The binder covered a patch of SsrA-binding protein where strands and loops presented leucine side chains and exposed backbone groups, bordered by lysines. In bacteria, this protein works with tmRNA to rescue stalled ribosomes.

Target sequence: MKTLISNKRILREYGLAEKYEAGIKLLGLEVKALKEGKGNLKGSIVKIADKKILLIGFNIPPYSRAADKNYQPTRSRILLLNKREIKKLAGFLSQKGYSAFPLRIYLKNNLIKVELGVGRKLKKYEKKREAKERQEEKDLQMCYNSSQLG

Starting minibinder, 81 residues: MEELIEGFNEEEREMARELIEFFRERIEEFRETLENYGDDDEALRDYAEYYVSTRFAYYEISEEAFEALVRILQRLIRALQ

Folding the sequences together gives this model.
Amino acid sequence: MKTLISNKRILREYGLAEKYEAGIKLLGLEVKALKEGKGNLKGSIVKIADKKILLIGFNIPPYSRAADKNYQPTRSRILLLNKREIKKLAGFLSQKGYSAFPLRIYLKNNLIKVELGVGRKLKKYEKKREAKERQEEKDLQMCYNSSQLG
Amino acid sequence: MEELIEGFNEEEREMARELIEFFRERIEEFRETLENYGDDDEALRDYAEYYVSTRFAYYEISEEAFEALVRILQRLIRALQ
Repeated sequence: MKTLISNKRILREYGLAEKYEAGIKLLGLEVKALKEGKGNLKGSIVKIADKKILLIGFNIPPYSRAADKNYQPTRSRILLLNKREIKKLAGFLSQKGYSAFPLRIYLKNNLIKVELGVGRKLKKYEKKREAKERQEEKDLQMCYNSSQLG
Repeated sequence: MEELIEGFNEEEREMARELIEFFRERIEEFRETLENYGDDDEALRDYAEYYVSTRFAYYEISEEAFEALVRILQRLIRALQ
């Protein structure tokens, strides 16, 4: 398993409730671009529309200069989950404050997969508390490293 | 199956053989797909397209050959019933 693109910084904005592993329907040139680590998940969102799950705003640049000039790098793409997973995801999204978002793109058994997160947006004080905890962990690690060196 | 590969050149016939091997390596994954989506032709087709596009990303294939490979995979999956 190899991570191709990460978007885990979004967890600074959302408290994660559950994760899913999805397939993603891609054009052949998009698969090439992703396998080379090209692409950007920042700002992308996951929505359910017409019983399909869509990844919106995922930027995959054209693989080569010869790419179709009608190609849209941020075109919406279909995510592939089983029916039980779609039902669970829809249940979360019906709750106030819940959103779905991509966490990473990875290669598993020669297939491209999307790790999806669903969670509630953190309130301002929750973000401050988590940022403080991350800083305290860094400070403790620095203190440990300094004492080890003597 | 022969009607789907009619008109394939040798390279395209090799891709069909590679697709069959790819399917055999992942039979349990495709059984799960069939169990979840066997009564939904559109979803099954979306899954087949996903697998074919991923497996053959580095091949130059015509749109007609791509469609035929997708149909081949769909038939293979349904035969698991």

All structures and outcomes were computed rather than measured, with each design judged at its predicted interface.

## Candidate 1: E42R and T54L

In the starting design, which served as the first lead, Glu42 of the binder's second helix formed a salt bridge with target Lys52, and Thr54 rested against target Leu111. Replacing both was predicted to diminish binding. No reliable bound arrangement emerged. Arginine may have repelled Lys52, but its effect could not be separated from that of the leucine.

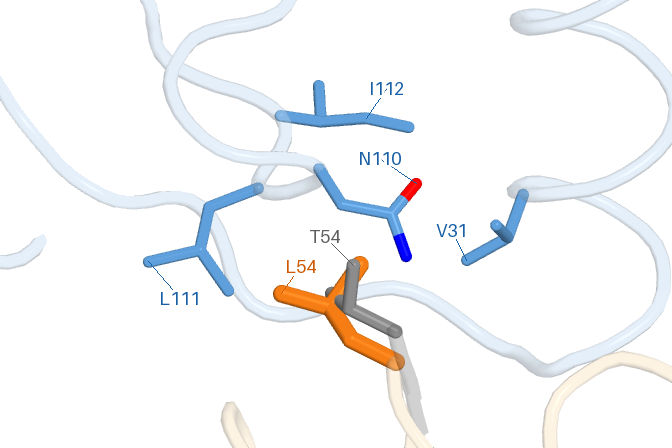
T54L is shown near target Val31, Asn110, Leu111 and Ile112, with the old side chain gray, the new one orange and target residues blue. Throughout, dashed lines are the polar contacts of just the one model drawn; the discussion ignores those that don't recur across predictions.

## Candidate 2: N36D and Y58D

Binder Asn36, in the first helix, touched target Asn82, while the binder's loop residue Tyr58 lay against target Lys32 and Lys35. The pair of aspartates improved predicted binding, and this candidate became the current lead. Asp36 sat against target Lys83 and hydrogen-bonded to its backbone, whereas Asp58 only grazed its neighbouring lysines. The new hydrogen bonding or the added negative charge near a basic surface may have helped, although neither replacement was tested alone.

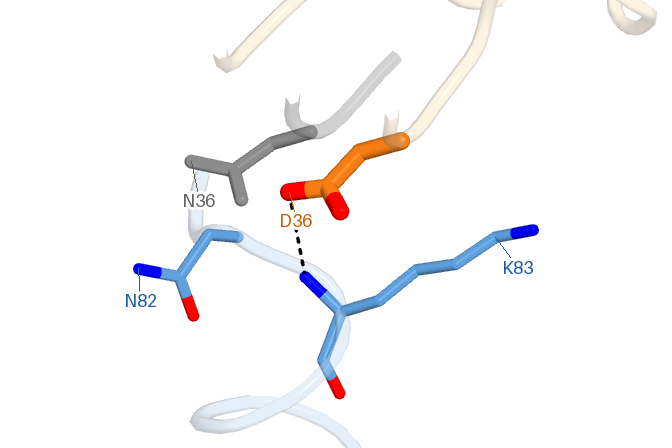
N36D is shown beside target Asn82 and Lys83.

## Candidate 3: S53A and A57L

Ser53, in the binder's second helix, hydrogen-bonded to the backbone of target Leu26, and Ala57, in the following loop, touched target Val31. This candidate came out behind the current lead in the prediction. Ala53 hardly reached Leu26 or Val31, while Leu57 met Val31 and target Lys35, and binder Glu60 gained a salt bridge with target Lys32. Losing the serine's hydrogen bond possibly outweighed those additions.

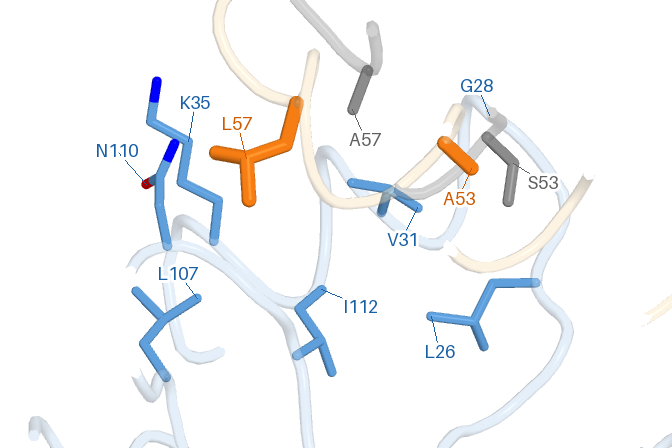
S53A and A57L are shown with target residues including Leu26, Val31 and Lys35.

## Candidate 4: D46F

Binder Asp46, in the second helix, lay against target Lys25 and formed salt bridges with it and with target Lys52. Phenylalanine here was predicted to diminish binding sharply. The complex could not be modelled with confidence, plausibly because an uncharged ring could not pair with the lysines.

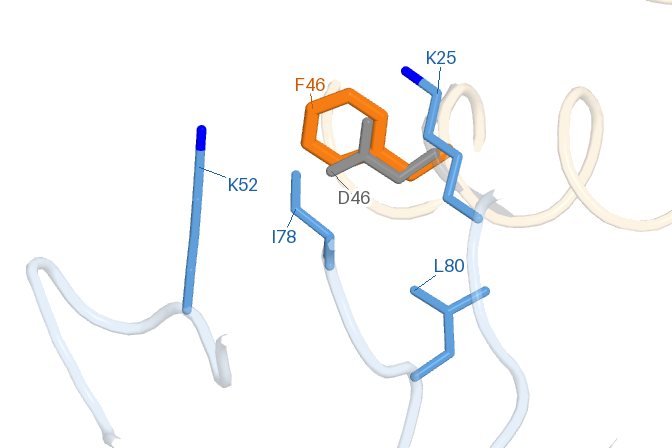
D46F is shown near target Lys25, Lys52, Ile78 and Leu80.

## Candidate 5: D46Y

Tyrosine next replaced binder Asp46, the partner of target Lys25 and Lys52. Predicted binding was greatly reduced relative to the current lead. There was no dependable model of the new contacts, but the result suggested that a hydroxyl on a bulky ring could not stand in for a compact carboxylate.

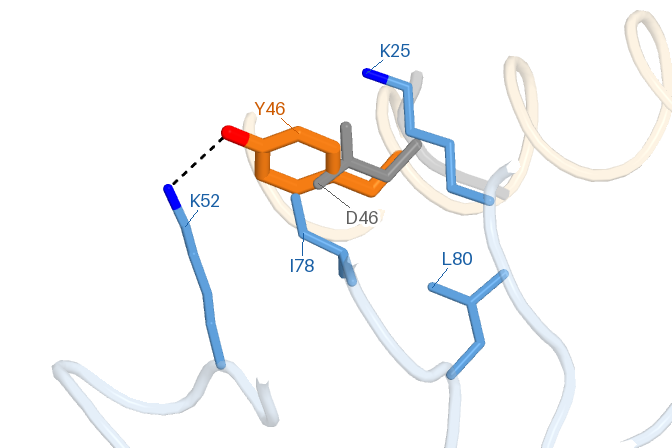
D46Y is shown near target Lys25, Lys52, Ile78 and Leu80.

## Candidate 6: E32S

Binder Glu32, in the first helix, had no consistent contact with the target. With serine in its place, predicted binding was essentially unchanged, and the replacement was not kept. Ser32 also lacked a steady partner, so this charge probably contributed little to the interface.

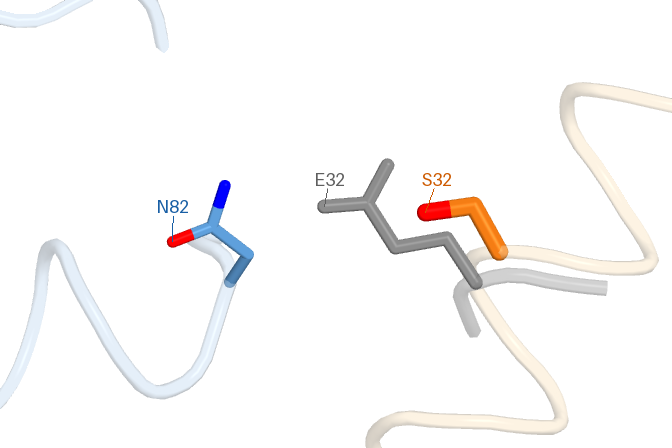
E32S is shown with target Asn82.

## Candidate 7: D46W

This replacement put tryptophan where binder Asp46 bridged target Lys25 and Lys52. The candidate came out far behind in the prediction and could not be placed reliably on the target. Every aromatic residue tried here removed negative charge and added bulk, so either change could have been responsible.

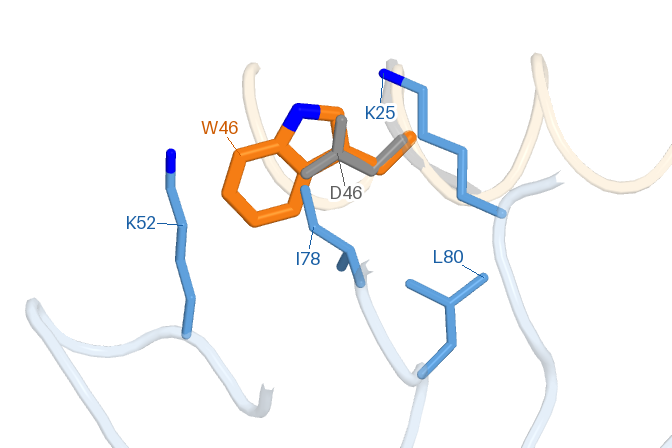
D46W is shown near target Lys25, Lys52, Ile78 and Leu80.

## Candidate 8: E42L and A57Q

In the current lead, binder Glu42 paired with target Lys52, and binder Ala57 touched target Val31. Together, the replacements were predicted to diminish binding severely. Leu42 made no lasting target contact, while Gln57 reached Val31 and target Lys35. The lost salt bridge seemed the likelier cause, though it was not isolated.

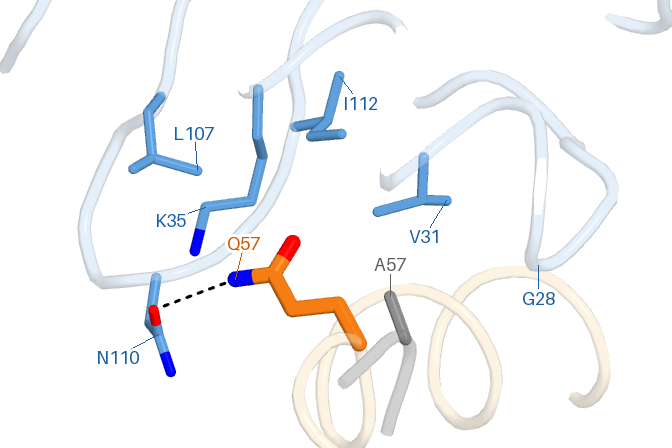
A57Q is shown with target residues including Gly28, Val31 and Lys35.

## Candidate 9: E42D and Y50F

Binder Glu42, the partner of target Lys52, was changed along with binder Tyr50. This second-helix tyrosine lay over target Gly23, Ile24 and Leu80 and hydrogen-bonded to the backbone of target Ile112. Predicted binding was strongly reduced.

Asp42 kept the charge but lost the salt bridge, perhaps for lack of reach. Phe50 retained the packing and added target Leu111 but, having no hydroxyl, lost the hydrogen bond. Binder Asp36 and Tyr37 also gained packing on the target's Leu81 and Asn82 loop. Extra packing apparently did not offset the polar losses, whose separate costs remained unknown.

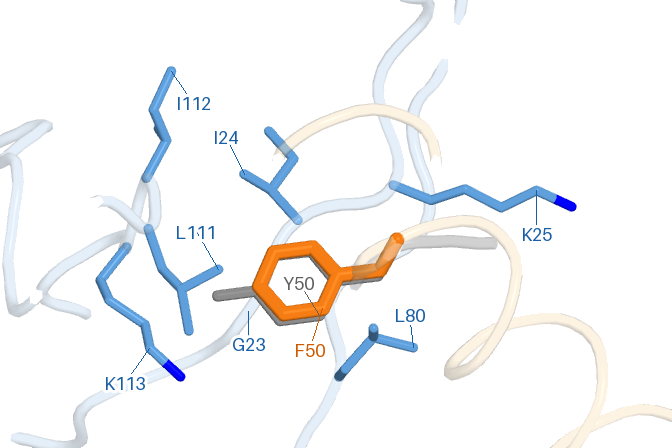
Y50F is shown with target residues including Gly23, Ile24, Leu80, Leu111 and Ile112.

## Candidate 10: T54N

Binder Thr54, late in the second helix, rested against target Leu111. Asparagine was predicted to boost binding greatly, and it joined N36D and Y58D in the current lead. Asn54 kept the Leu111 contact and added a hydrogen bond to the backbone of target Ile112. Its amide probably reached a strand backbone group that threonine's shorter side chain could not. The leucine of candidate 1, although similar in size, had no such polar group.

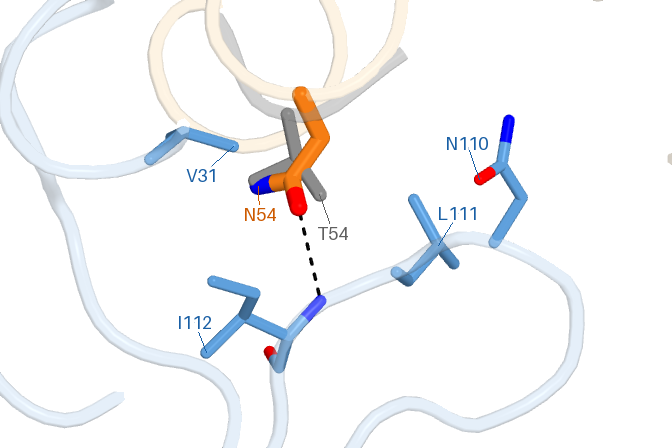
T54N is shown near target Val31, Asn110, Leu111 and Ile112.

## Candidate 11: T33I

Binder Thr33 sat in the first helix without a steady target partner. The isoleucine candidate came out ahead in the prediction and became the current lead. Ile33 made no consistent target contact either, so the contacts did not explain the gain.

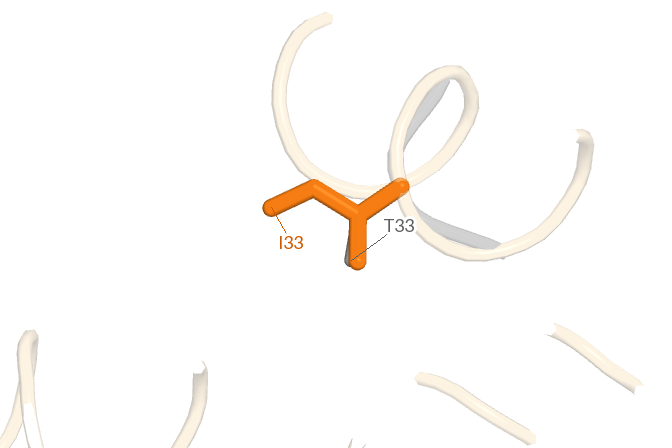
T33I is shown with no target residue close enough to be drawn.

## Candidate 12: Y47E

Binder Tyr47, in the second helix, leaned on target Leu80 and hydrogen-bonded to the backbone of target Leu81. Glutamate reduced predicted binding. Glu47 still touched Leu80 but lost the hydrogen bond, presumably because it lacked tyrosine's reach and its ability to act as a donor. Added negative charge was thus not favored everywhere on this lysine-rich target.

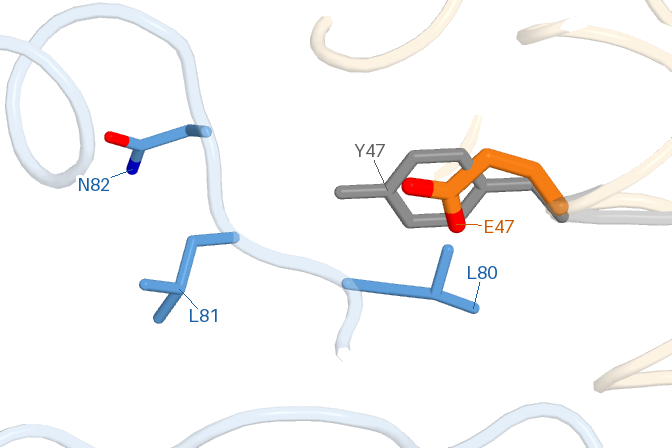
Y47E is shown beside target Leu80, Leu81 and Asn82.

## Candidate 13: A57W

Tryptophan replaced binder Ala57, the loop residue touching target Val31. The candidate came out about level with the current lead in the prediction and was not carried forward. Trp57 spread across target Val31, Lys32 and Lys35, contacts that may have been too exposed to add much. This tolerance of bulk hinted that the losses in candidates 3 and 8 owed more to S53A and E42L.

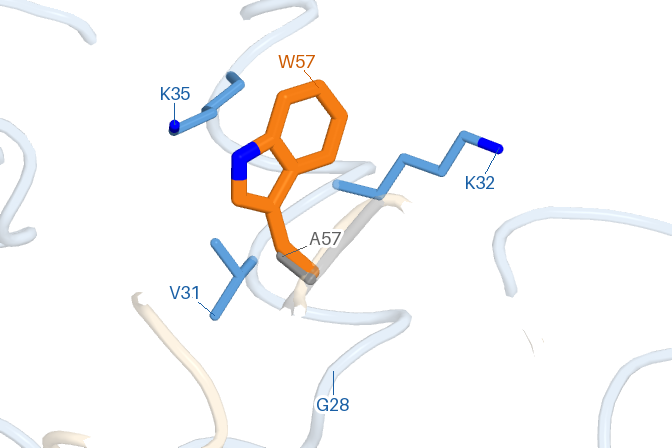
A57W is shown near target Gly28, Val31, Lys32 and Lys35.

## Candidate 14: E49D and Y50Q

Binder Glu49, in the second helix, lay along target Lys25 in a salt bridge. Its neighbour Tyr50 covered target Gly23, Ile24 and Leu80 and bonded to the target backbone at Ile112. Replacing both left predicted binding greatly reduced.

Asp49 touched Lys25 without the salt bridge, Gln50 retained only Leu80, and binder Asp46 lost its bridge to target Lys52. The smaller side chains probably loosened a connected set of interactions, although neither could be singled out.

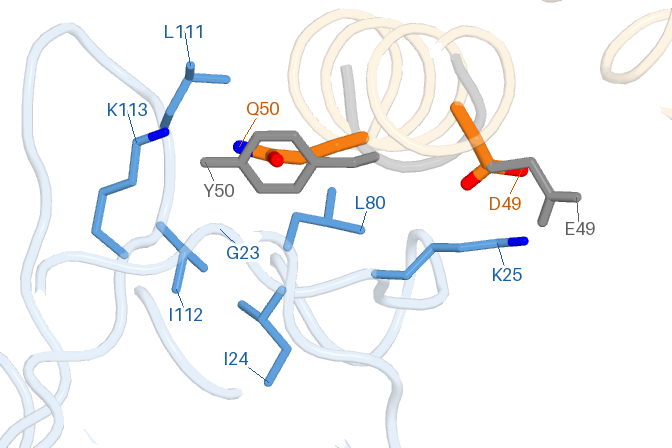
E49D and Y50Q are shown with target residues including Gly23, Ile24, Lys25, Leu80 and Ile112.

## Candidate 15: D36S

Binder Asp36 sat against target Lys83 and hydrogen-bonded to its backbone, partly through its own main chain. Serine left predicted binding about the same, and aspartate was retained. Ser36 preserved these interactions and also touched target Asn82, suggesting that backbone hydrogen bonding mattered more here than charge.

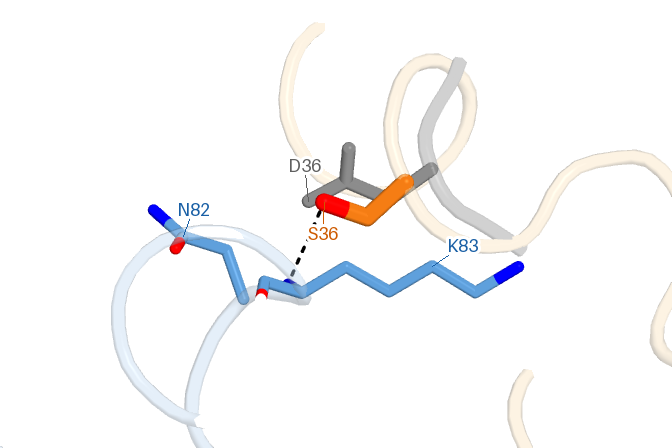
D36S is shown beside target Asn82 and Lys83.

## Candidate 16: Y50W

Tryptophan replaced binder Tyr50, which lay over target Gly23, Ile24 and Leu80 and bonded to the backbone of target Ile112. This was predicted to diminish binding. Trp50 kept all those contacts and added target Leu111 and Lys113, but the salt bridge between binder Asp46 and target Lys52 disappeared. The larger ring may have shifted how the helix sat on the target.

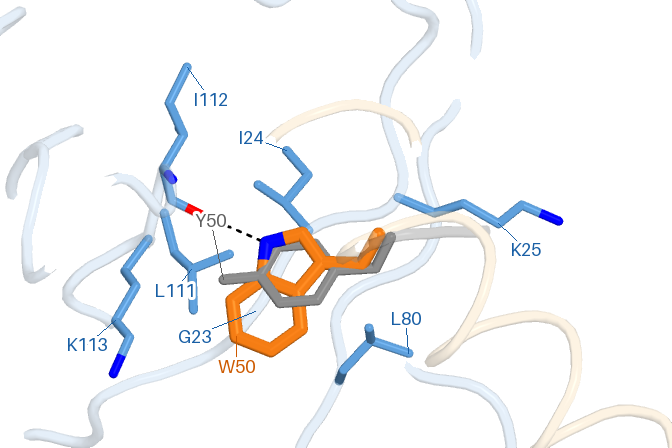
Y50W is shown with target residues including Gly23, Ile24, Leu80, Leu111, Ile112 and Lys113.

## Candidate 17: I20V

Binder Ile20, in the first helix, made no regular contact with the target. Predicted binding was practically unchanged with valine, and the current lead stood. Val20 likewise stayed off the interface, where a small trim presumably mattered little.

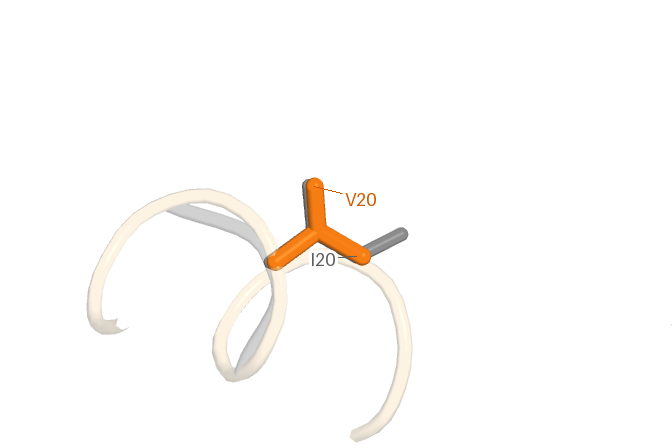
I20V is shown with no target residue near enough to appear.

## Candidate 18: Y47T

Threonine replaced binder Tyr47, which engaged target Leu80 and the backbone of target Leu81. In the prediction, this candidate came out behind the current lead. Thr47 only brushed Leu80 and made no bond to Leu81, so a hydroxyl on a short side chain appeared insufficient.

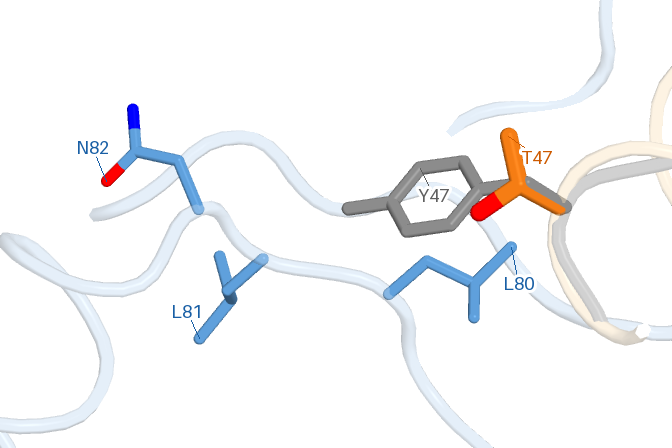
Y47T is shown beside target Leu80, Leu81 and Asn82.

## The final design and the target's preferences

The best design overall was candidate 11, which carried T33I, N36D, T54N and Y58D. It came out far ahead of the starting design in the prediction, with a confidently modelled interface.

Final sequence: MEELIEGFNEEEREMARELIEFFRERIEEFREILEDYGDDDEALRDYAEYYVSNRFADYEISEEAFEALVRILQRLIRALQ

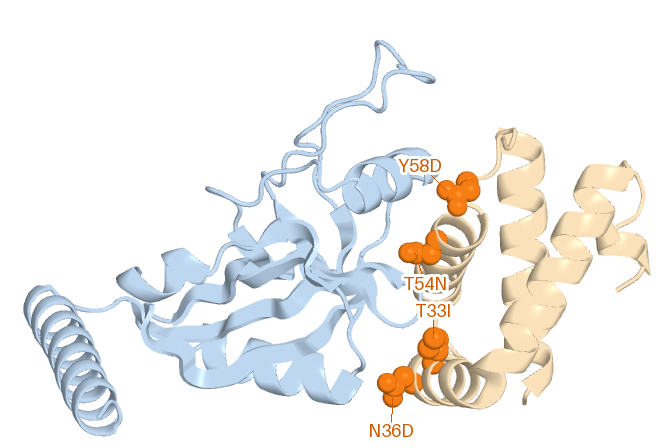
The final complex is shown with the target pale blue, the binder pale orange and the side chains that differ from the start as orange spheres.

The predictions favored a second helix that combined packing with hydrogen bonds to the target's backbone. Binder Tyr47 did this at target Leu80 and Leu81, binder Tyr50 at target Gly23, Ile24, Leu80 and Ile112, and binder Asn54 at target Leu111 and Ile112. Around them, the favored designs kept acids of suitable length, binder Glu42, Asp46 and Glu49, facing target Lys25 and Lys52. Small polar residues appeared to suit the target's loop backbone, with serine at binder position 53 and either aspartate or serine at 36.

Binder Arg26, Tyr37 and Tyr51 also contacted the target but were never varied. Isoleucine was preferred at binder position 33 for no evident reason, and Asp58 was never assessed alone. Binder positions 20, 32 and 57 tolerated the single replacements tried.

The predictions disfavored aromatic residues at binder position 46, glutamate or threonine at 47, and tryptophan at 50. Paired replacements argued, less directly, against shortening the glutamates, neutralizing or reversing the charge at 42, and giving up Tyr50 or Ser53. Overall, they favored side chains that reached a specific backbone group or lysine over those that merely covered more surface.